The target is a carbohydrate-binding module family 13 protein from Sphaerobolus stellatus, or possibly one domain of it.

Target sequence: MSLQPGTYNIINAKSGTALDLNDSEIDPIAGHPSHGGESQKWCLEQIFASQWTIRNVQSGGYLHVEGNEDGTSVTLSDVPFGWDIKPEQADPNEVRIYIPDTSTPINVDLADFGSTTSGTPVVIFKKWDGKNQIWRLQQVEI

Starting minibinder sequence: RRRARARRRFRRLKEELQEEFIEMAKLMAQAARERNGGSDEELREARRELRRRFRARLKELKQEFREEMRQ

Computed backbone of the complex, before any changes:
Amino acid sequence: MSLQPGTYNIINAKSGTALDLNDSEIDPIAGHPSHGGESQKWCLEQIFASQWTIRNVQSGGYLHVEGNEDGTSVTLSDVPFGWDIKPEQADPNEVRIYIPDTSTPINVDLADFGSTTSGTPVVIFKKWDGKNQIWRLQQVEI
Amino acid sequence: RRRARARRRFRRLKEELQEEFIEMAKLMAQAARERNGGSDEELREARRELRRRFRARLKELKQEFREEMRQ
């Protein structure tokens, strides 16, 4: 009943859209309709306990963020980043993705309250009860 | 052809550096766990330092790649 290393689609629990690359320098990661392409495939590798790297299969870049202010855009980087991935409830594949080591919980958030609109930015935001901060990890073949 | 080889070499070296970074992070976490939790502040500081060193090495690698591409 624990998260396994592997390649995943990462689907927002509110919108049903997939974590994806975005054609924008300001918001380089966004929600887009699921299409099974490599830009929506993410390799998860465990560092320790609940901390994981999340690397895009298409670009080879790691999901990353600079700072911890609400609304900061999540990005891709050549610098690996350890995310604290924890189940929200009983389902181990329904998770929140936190910045580690913060005084208050801050996690990955699909903006605009989880809009279904293609291109909706993915940001970090303080934890609240919205399903737009909950992600379903669906393991895929390579 | 020359530029394609340089890009492949850069990608390979970058991947090796990234793998080293992740492996060092795993080793640090394992060592902390063996000490029955260890100090959170010491681990946080060690991770920050690992990131700083990685960024410096990556910057050097990118600079070398840019020099190769000028030839």

Every structure and every effect on binding described here is a computer prediction, and none has been measured.

## Variant 1: Q18K/R33K

Q: What does Q18K/R33K, two lysines in the binder's first helix, do to binding?

A: It is predicted to be severely damaging, so the starting design remains the parent sequence. Binder Gln18 lies against target Tyr62 and hydrogen-bonds to the backbone of target Asp78, whereas binder Arg33 has no lasting contact. The variant cannot be placed reliably on the target. Losing the glutamine is the likelier cause, though the two mutations are not separated.

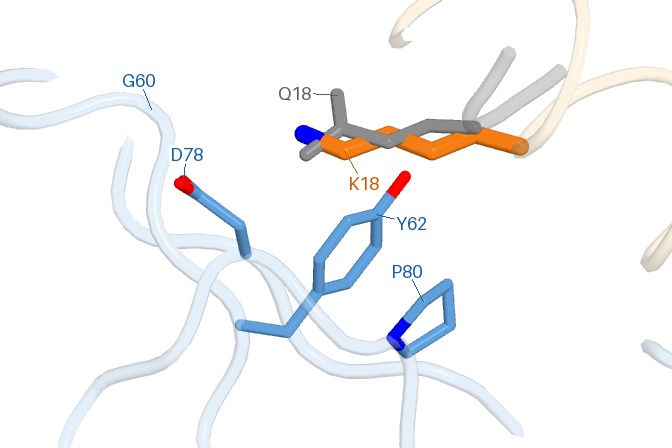
Q18K near target Tyr62, Asp78 and Pro80, with the old side chain gray, the new one orange and target residues blue. Each close-up shows one of several predicted models, with close polar atoms joined by dashes; the text follows the consensus of the predictions, so the two can differ.

## Variant 2: R47S

Q: How does the binder fare with R47S, in its second helix?

A: It scores far below the parent sequence. Binder Arg47 rests on target Phe48 and forms a salt bridge with target Asp101. Serine has neither the reach nor the charge to do the same, which probably explains why no convincing complex emerges.

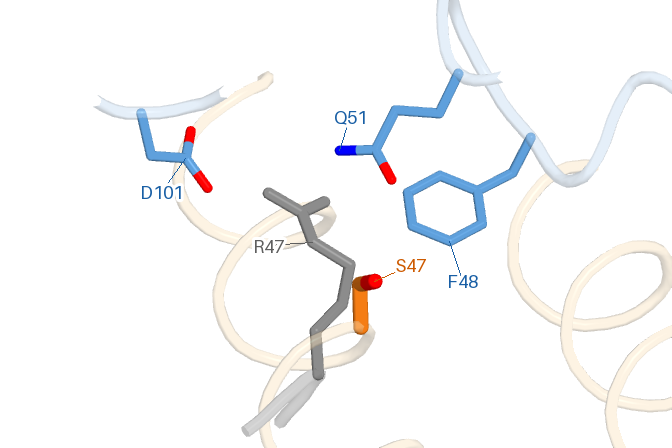
R47S beside target Phe48, Gln51 and Asp101.

## Variant 3: R44L/R47S/L58F

Q: What if that serine comes with two more second-helix mutations, as R44L/R47S/L58F?

A: This variant is predicted to bind far more weakly. Binder Arg44 and Arg47 both meet target Asp101, and binder Leu58 touches target Asp78. With all three replaced, the binding mode becomes uncertain. R47S is severely damaging alone, so we learn little about the other two.

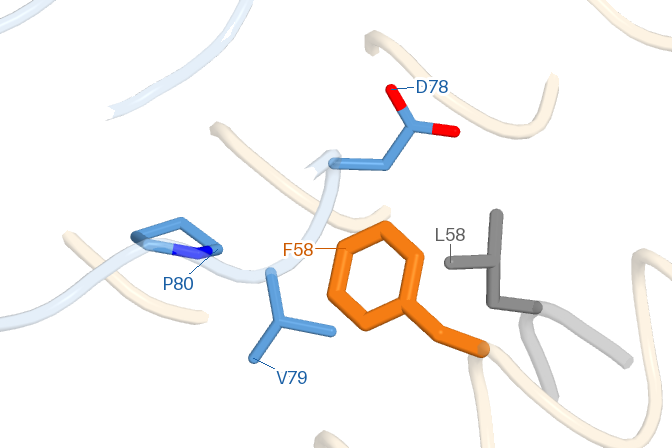
L58F with target Asp78, Val79 and Pro80.

## Variant 4: L58K

Q: What about a positive charge in the second helix, L58K?

A: It is expected to hurt badly. Binder Leu58 sits against target Asp78, so a lysine might seem a natural partner, yet the variant finds no dependable placement. Perhaps the leucine's nonpolar bulk helps hold the binder's helices together, although the contacts alone do not settle this.

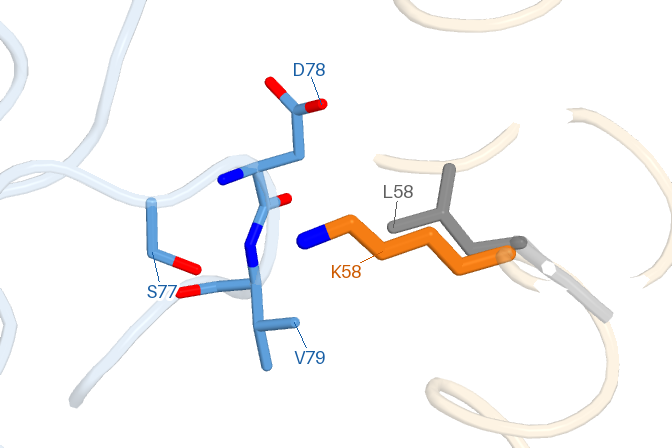
L58K near target Ser77, Asp78 and Val79, with the variant laid onto the earlier design's pose.

## Variant 5: F21L/R55V/L58Y

Q: How does F21L/R55V/L58Y, which alters both helices, compare with the parent sequence?

A: It scores far below it. Binder Phe21 covers target Pro80, binder Arg55 pairs with target Glu66 while touching Val79, and binder Leu58 meets target Asp78. The variant removes a ring, a charge and a compact nonpolar group at once, and no clear complex remains. None can be blamed individually.

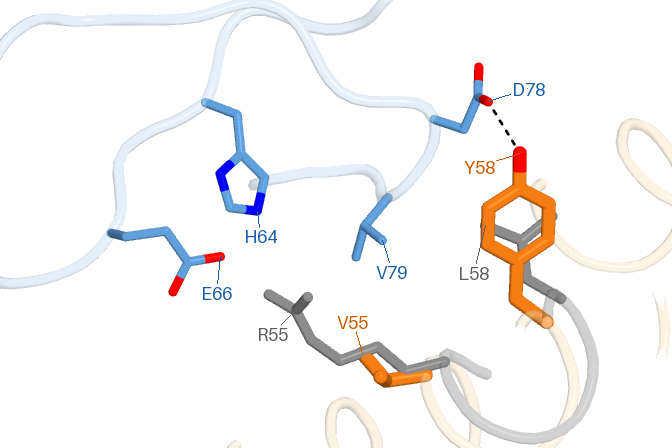
R55V and L58Y near target His64, Glu66, Asp78 and Val79.

## Variant 6: L43F

Q: What does an aromatic ring early in the second helix, L43F, bring?

A: It is predicted to be tolerated, without a gain, and is not kept. Binder Leu43 has no consistent partner, while the phenylalanine reaches target Phe48. Meanwhile binder Phe54 loses touch with target Asp78, so one contact may simply offset another.

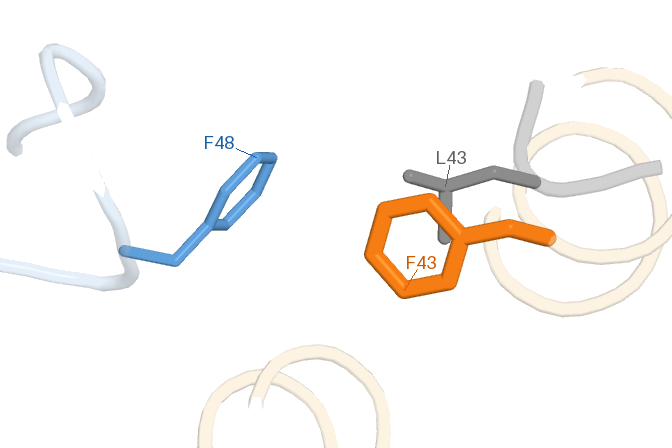
L43F next to target Phe48.

## Variant 7: F54W

Q: What follows from enlarging a second-helix ring with F54W?

A: The mutation is predicted to be highly damaging. Binder Phe54 fits against the target loop of Asp78, Val79 and Pro80. With tryptophan there is no trustworthy bound structure, suggesting that this spot cannot accommodate the larger double ring.

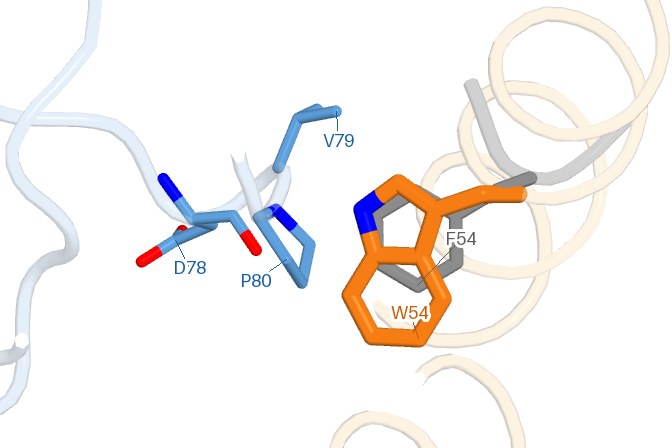
F54W at target Asp78, Val79 and Pro80.

## Variant 8: D40P

Q: What happens with D40P, a proline near the start of the second helix?

A: It is predicted to be advantageous, and the variant becomes the parent sequence. Binder Asp40 has no regular contact, but Pro40 settles against target Asp101, as does binder Leu43. Binder Gln30 and Arg33 now reach target Phe48, although binder Lys26 loses its salt bridge to target Glu45. Proline suits a helix's first turn, and removing a negative charge may let this end approach the acidic target loop.

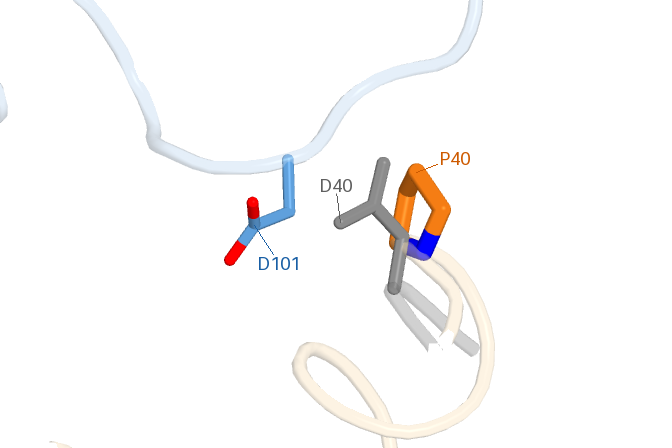
D40P beside target Asp101, with the old binder laid onto the new pose.

## Variant 9: I22F

Q: And I22F, a bulkier side chain in the middle of the first helix?

A: It is predicted to bind much more weakly than the new parent sequence. Binder Ile22 nestles against target Thr53 and Pro80. The phenylalanine version has no well-defined position on the target, plausibly because a long, rigid ring overfills the space.

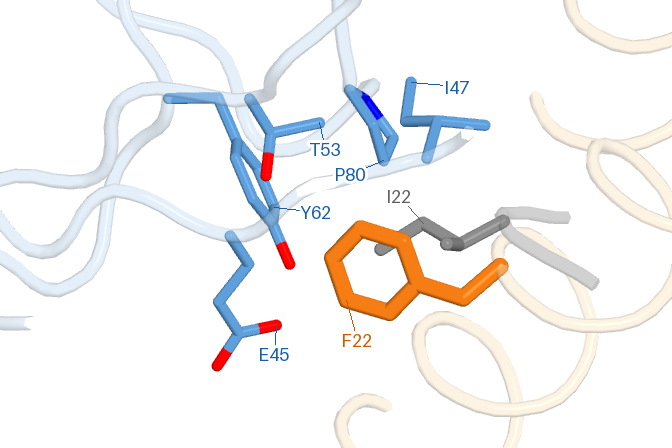
I22F among target Glu45, Ile47, Thr53, Tyr62 and Pro80.

## Variant 10: K26R/A29L

Q: What is the effect of K26R/A29L, about a turn apart on the first helix?

A: The pair is expected to help greatly, and both enter the parent sequence. Binder Lys26 touches target Ile47, while Arg26 spans Ile47 and Phe48. Binder Ala29 touches target Phe48, while Leu29 adds Gln51. Fuller coverage of this largely hydrophobic patch probably outweighs the loss of binder Lys62's salt bridge to target Asp78. The credit belongs to the two together.

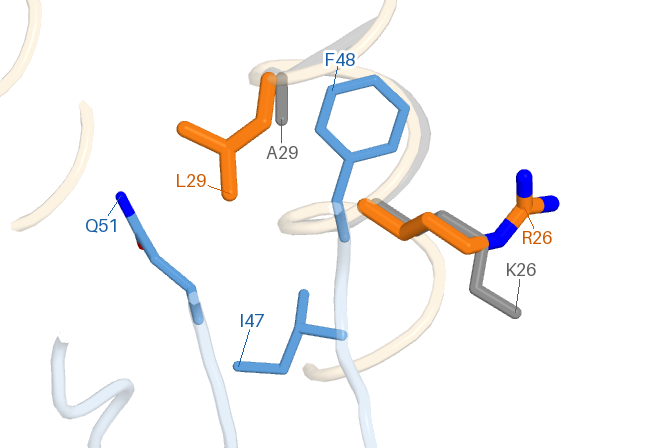
K26R and A29L against target Ile47, Phe48 and Gln51.

## Variant 11: A25L/R53E/R55E

Q: What comes of A25L/R53E/R55E, a leucine in the first helix and two charge reversals in the second?

A: It scores above the parent sequence and replaces it. Binder Ala25 only grazes target Ile47, whereas Leu25 makes full contact. Binder position 53 has no steady partner either way. Binder Glu55 gives up the arginine's salt bridge to target Glu66 and just brushes Val79, but binder Arg51 takes over that bridge.

Binder Lys62 also regains target Asp78, while binder Arg44 and Phe54 lose contact with target Asp101 and Asp78, respectively. Better hydrophobic filling is a plausible source of the gain, but no mutation is isolated.

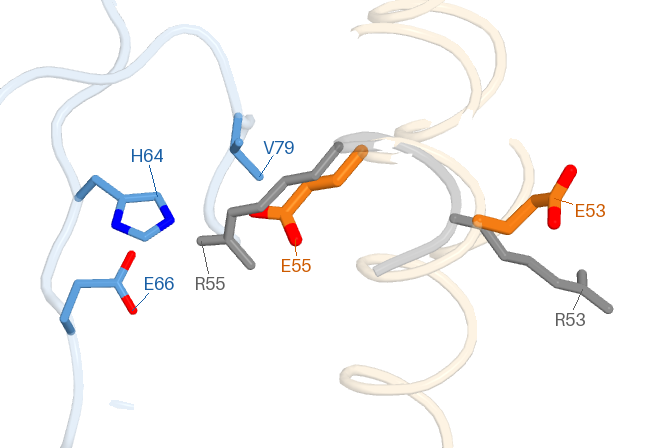
R55E and R53E, shown with target His64, Glu66 and Val79.

## Variant 12: K14E/R47G/F54I

Q: Where does K14E/R47G/F54I, spread over both helices, leave the binder?

A: It falls far below the parent sequence in score. Binder Lys14 bridges to target Asp78, which glutamate would repel. Binder Arg47 now engages target Gln51, Pro100 and Asp101, which glycine cannot do. Binder Phe54 covers target Val79 and Pro80, where isoleucine offers less surface. Any of these could explain why no credible complex is found.

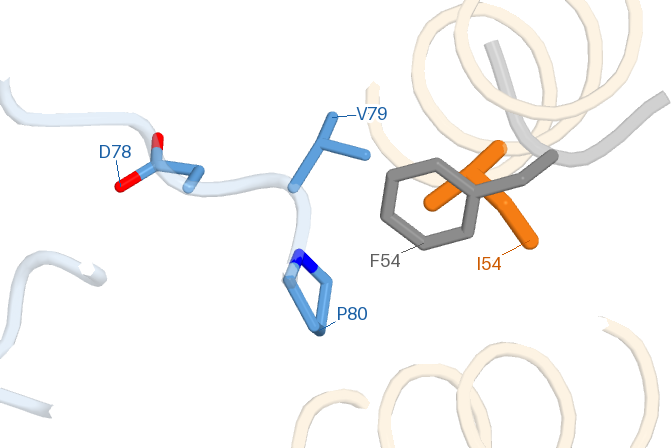
F54I near target Asp78, Val79 and Pro80.

## Variant 13: K62R

Q: What does K62R, late in the second helix, change?

A: It is predicted to be tolerated and scores about level, so the parent sequence keeps lysine. Both side chains form a salt bridge with target Asp78, suggesting that either positive group serves here.

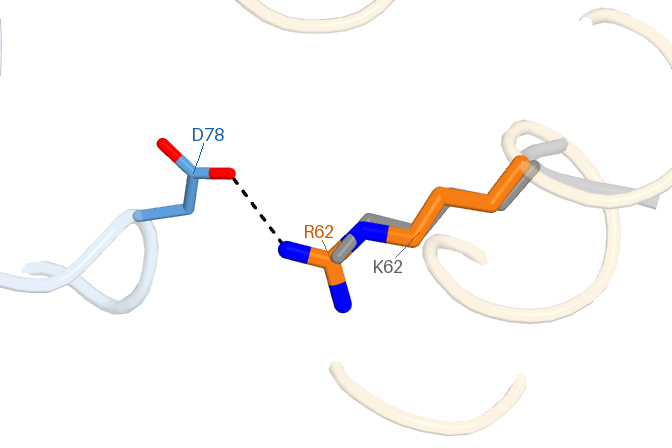
K62R with target Asp78.

## Variant 14: L25F

Q: How does the first helix respond to L25F?

A: The variant is predicted to bind more weakly. Binder Phe25 keeps the leucine's contact with target Ile47 and adds Gly82, while binder Phe54 regains target Asp78. These added contacts do not explain the drop; the ring may just fit less comfortably than leucine.

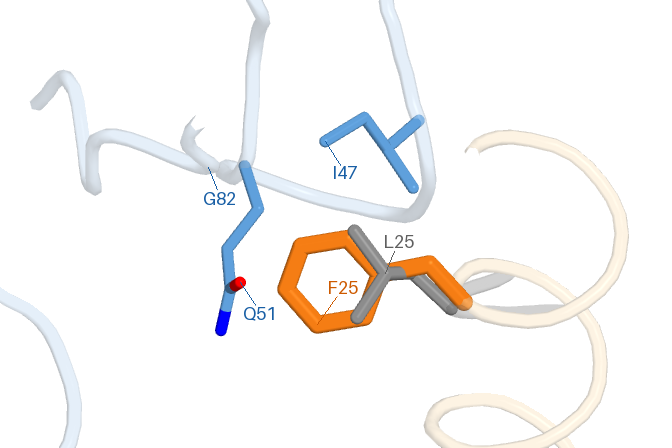
L25F beside target Ile47, Gln51 and Gly82.

## Variant 15: R47S/F54R/E55K

Q: What should we expect of R47S/F54R/E55K, all in the second helix?

A: The combination is expected to hurt severely. Binder Arg47 can no longer hydrogen-bond to target Gln51 or pair with Asp101, and a charge replaces binder Phe54 over nonpolar target Val79 and Pro80. Binder Glu55 has little contact to lose. The complex is left unresolved, and the earlier result for R47S suggests that it alone could suffice.

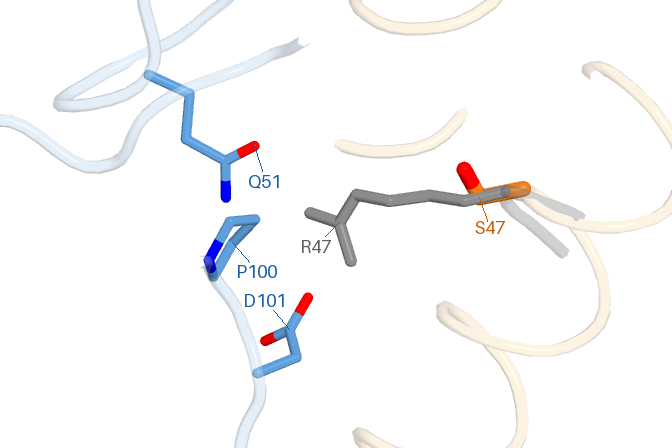
R47S near target Gln51, Pro100 and Asp101, with the variant laid onto the earlier design's pose.

## Variant 16: R51H

Q: What does R51H do in the middle of the second helix?

A: It is predicted to be damaging. Binder Arg51 forms a salt bridge with target Glu66 and leans on Val79. The shorter, mostly uncharged histidine only skims target His64, Val79 and Pro80. Binder Arg44 recovers contact with target Asp101, but that apparently cannot make up for the bridge.

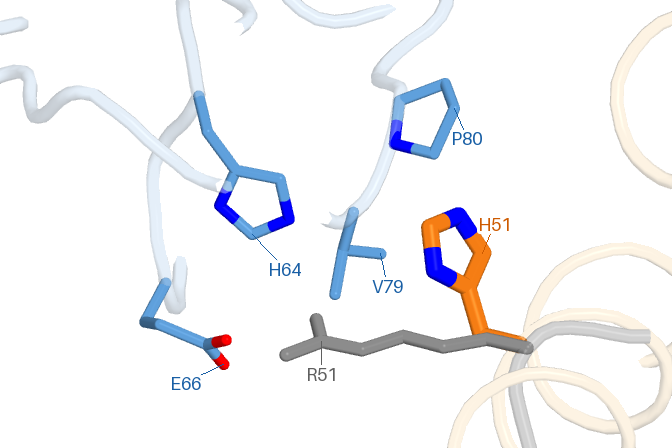
R51H among target His64, Glu66, Val79 and Pro80.

## Variant 17: L29F

Q: How does L29F, further along the first helix, turn out?

A: It scores below the parent sequence. Binder Leu29 touches target Phe48 and Gln51, whereas Phe29 touches Ile47 and Phe48. Binder Arg26 leaves target Phe48 for a salt bridge with Glu45 and a hydrogen bond to the Gln46 backbone. Binder Pro40 and Leu43 both lose target Asp101, so the ring seems to push this end of the binder out of place.

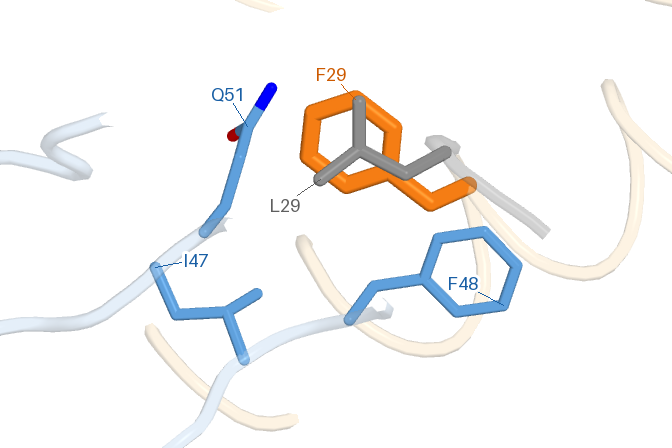
L29F against target Ile47, Phe48 and Gln51.

## Variant 18: L25P

Q: And what of L25P, a proline within the first helix?

A: It is expected to hurt a great deal. Binder Leu25 lies against target Ile47, and the proline variant yields no reliable complex. Unlike position 40, this site is mid-helix, where proline breaks backbone hydrogen bonding and probably distorts the binding face.

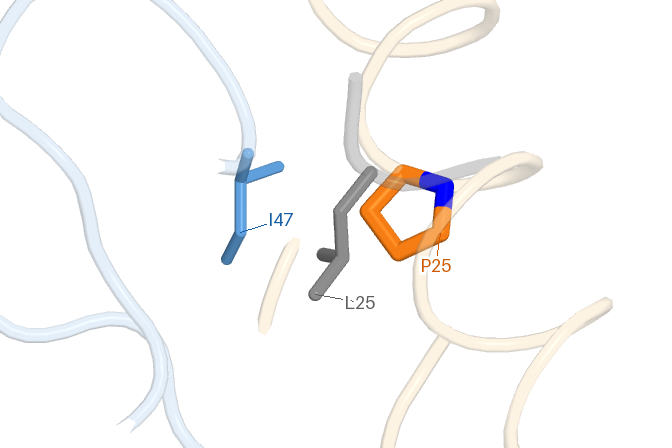
L25P next to target Ile47.

## What the predictions favor

The best design is variant 11, which carries A25L/K26R/A29L/D40P/R53E/R55E and is predicted to bind far more tightly than the starting design.

Final sequence: RRRARARRRFRRLKEELQEEFIEMLRLMLQAARERNGGSPEELREARRELRREFEARLKELKQEFREEMRQ

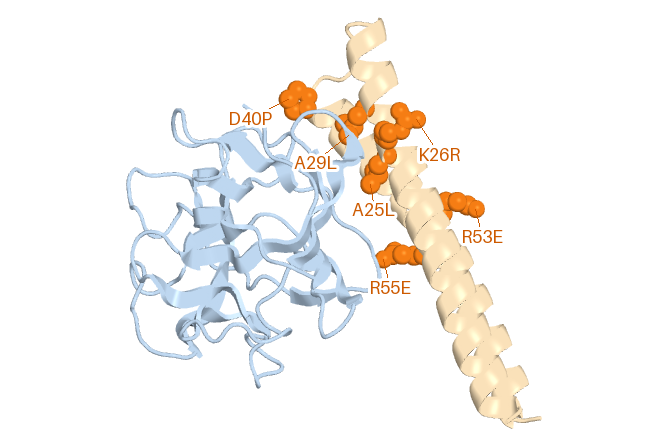
The final complex, with the target pale blue, the binder pale orange and side chains that differ from the start as orange spheres.

The predictions favor closely fitted cover for two hydrophobic patches. Around target Ile47 and Phe48, they prefer binder Leu25, Leu29 and Arg26, supported by Gln30 and Arg33. Around target Pro80, with neighboring Thr53, Tyr62 and Val79, they retain binder Phe21, Ile22 and Phe54, along with Gln18 and its hydrogen bond to the target's Asp78 backbone.

They also favor long, positive side chains facing the target's acids: binder Arg47 at Asp101, Arg51 at Glu66, and Lys14 plus lysine or arginine at position 62 at Asp78. Binder Pro40 helps bring the start of the second helix against target Asp101, whose backbone hydrogen-bonds to binder Arg44.

The changes to avoid, by these predictions, are larger aromatic side chains at binder positions 22, 25, 29 and 54, shortening Arg47 or Arg51, lysine in place of Leu58, and proline in the middle of the first helix.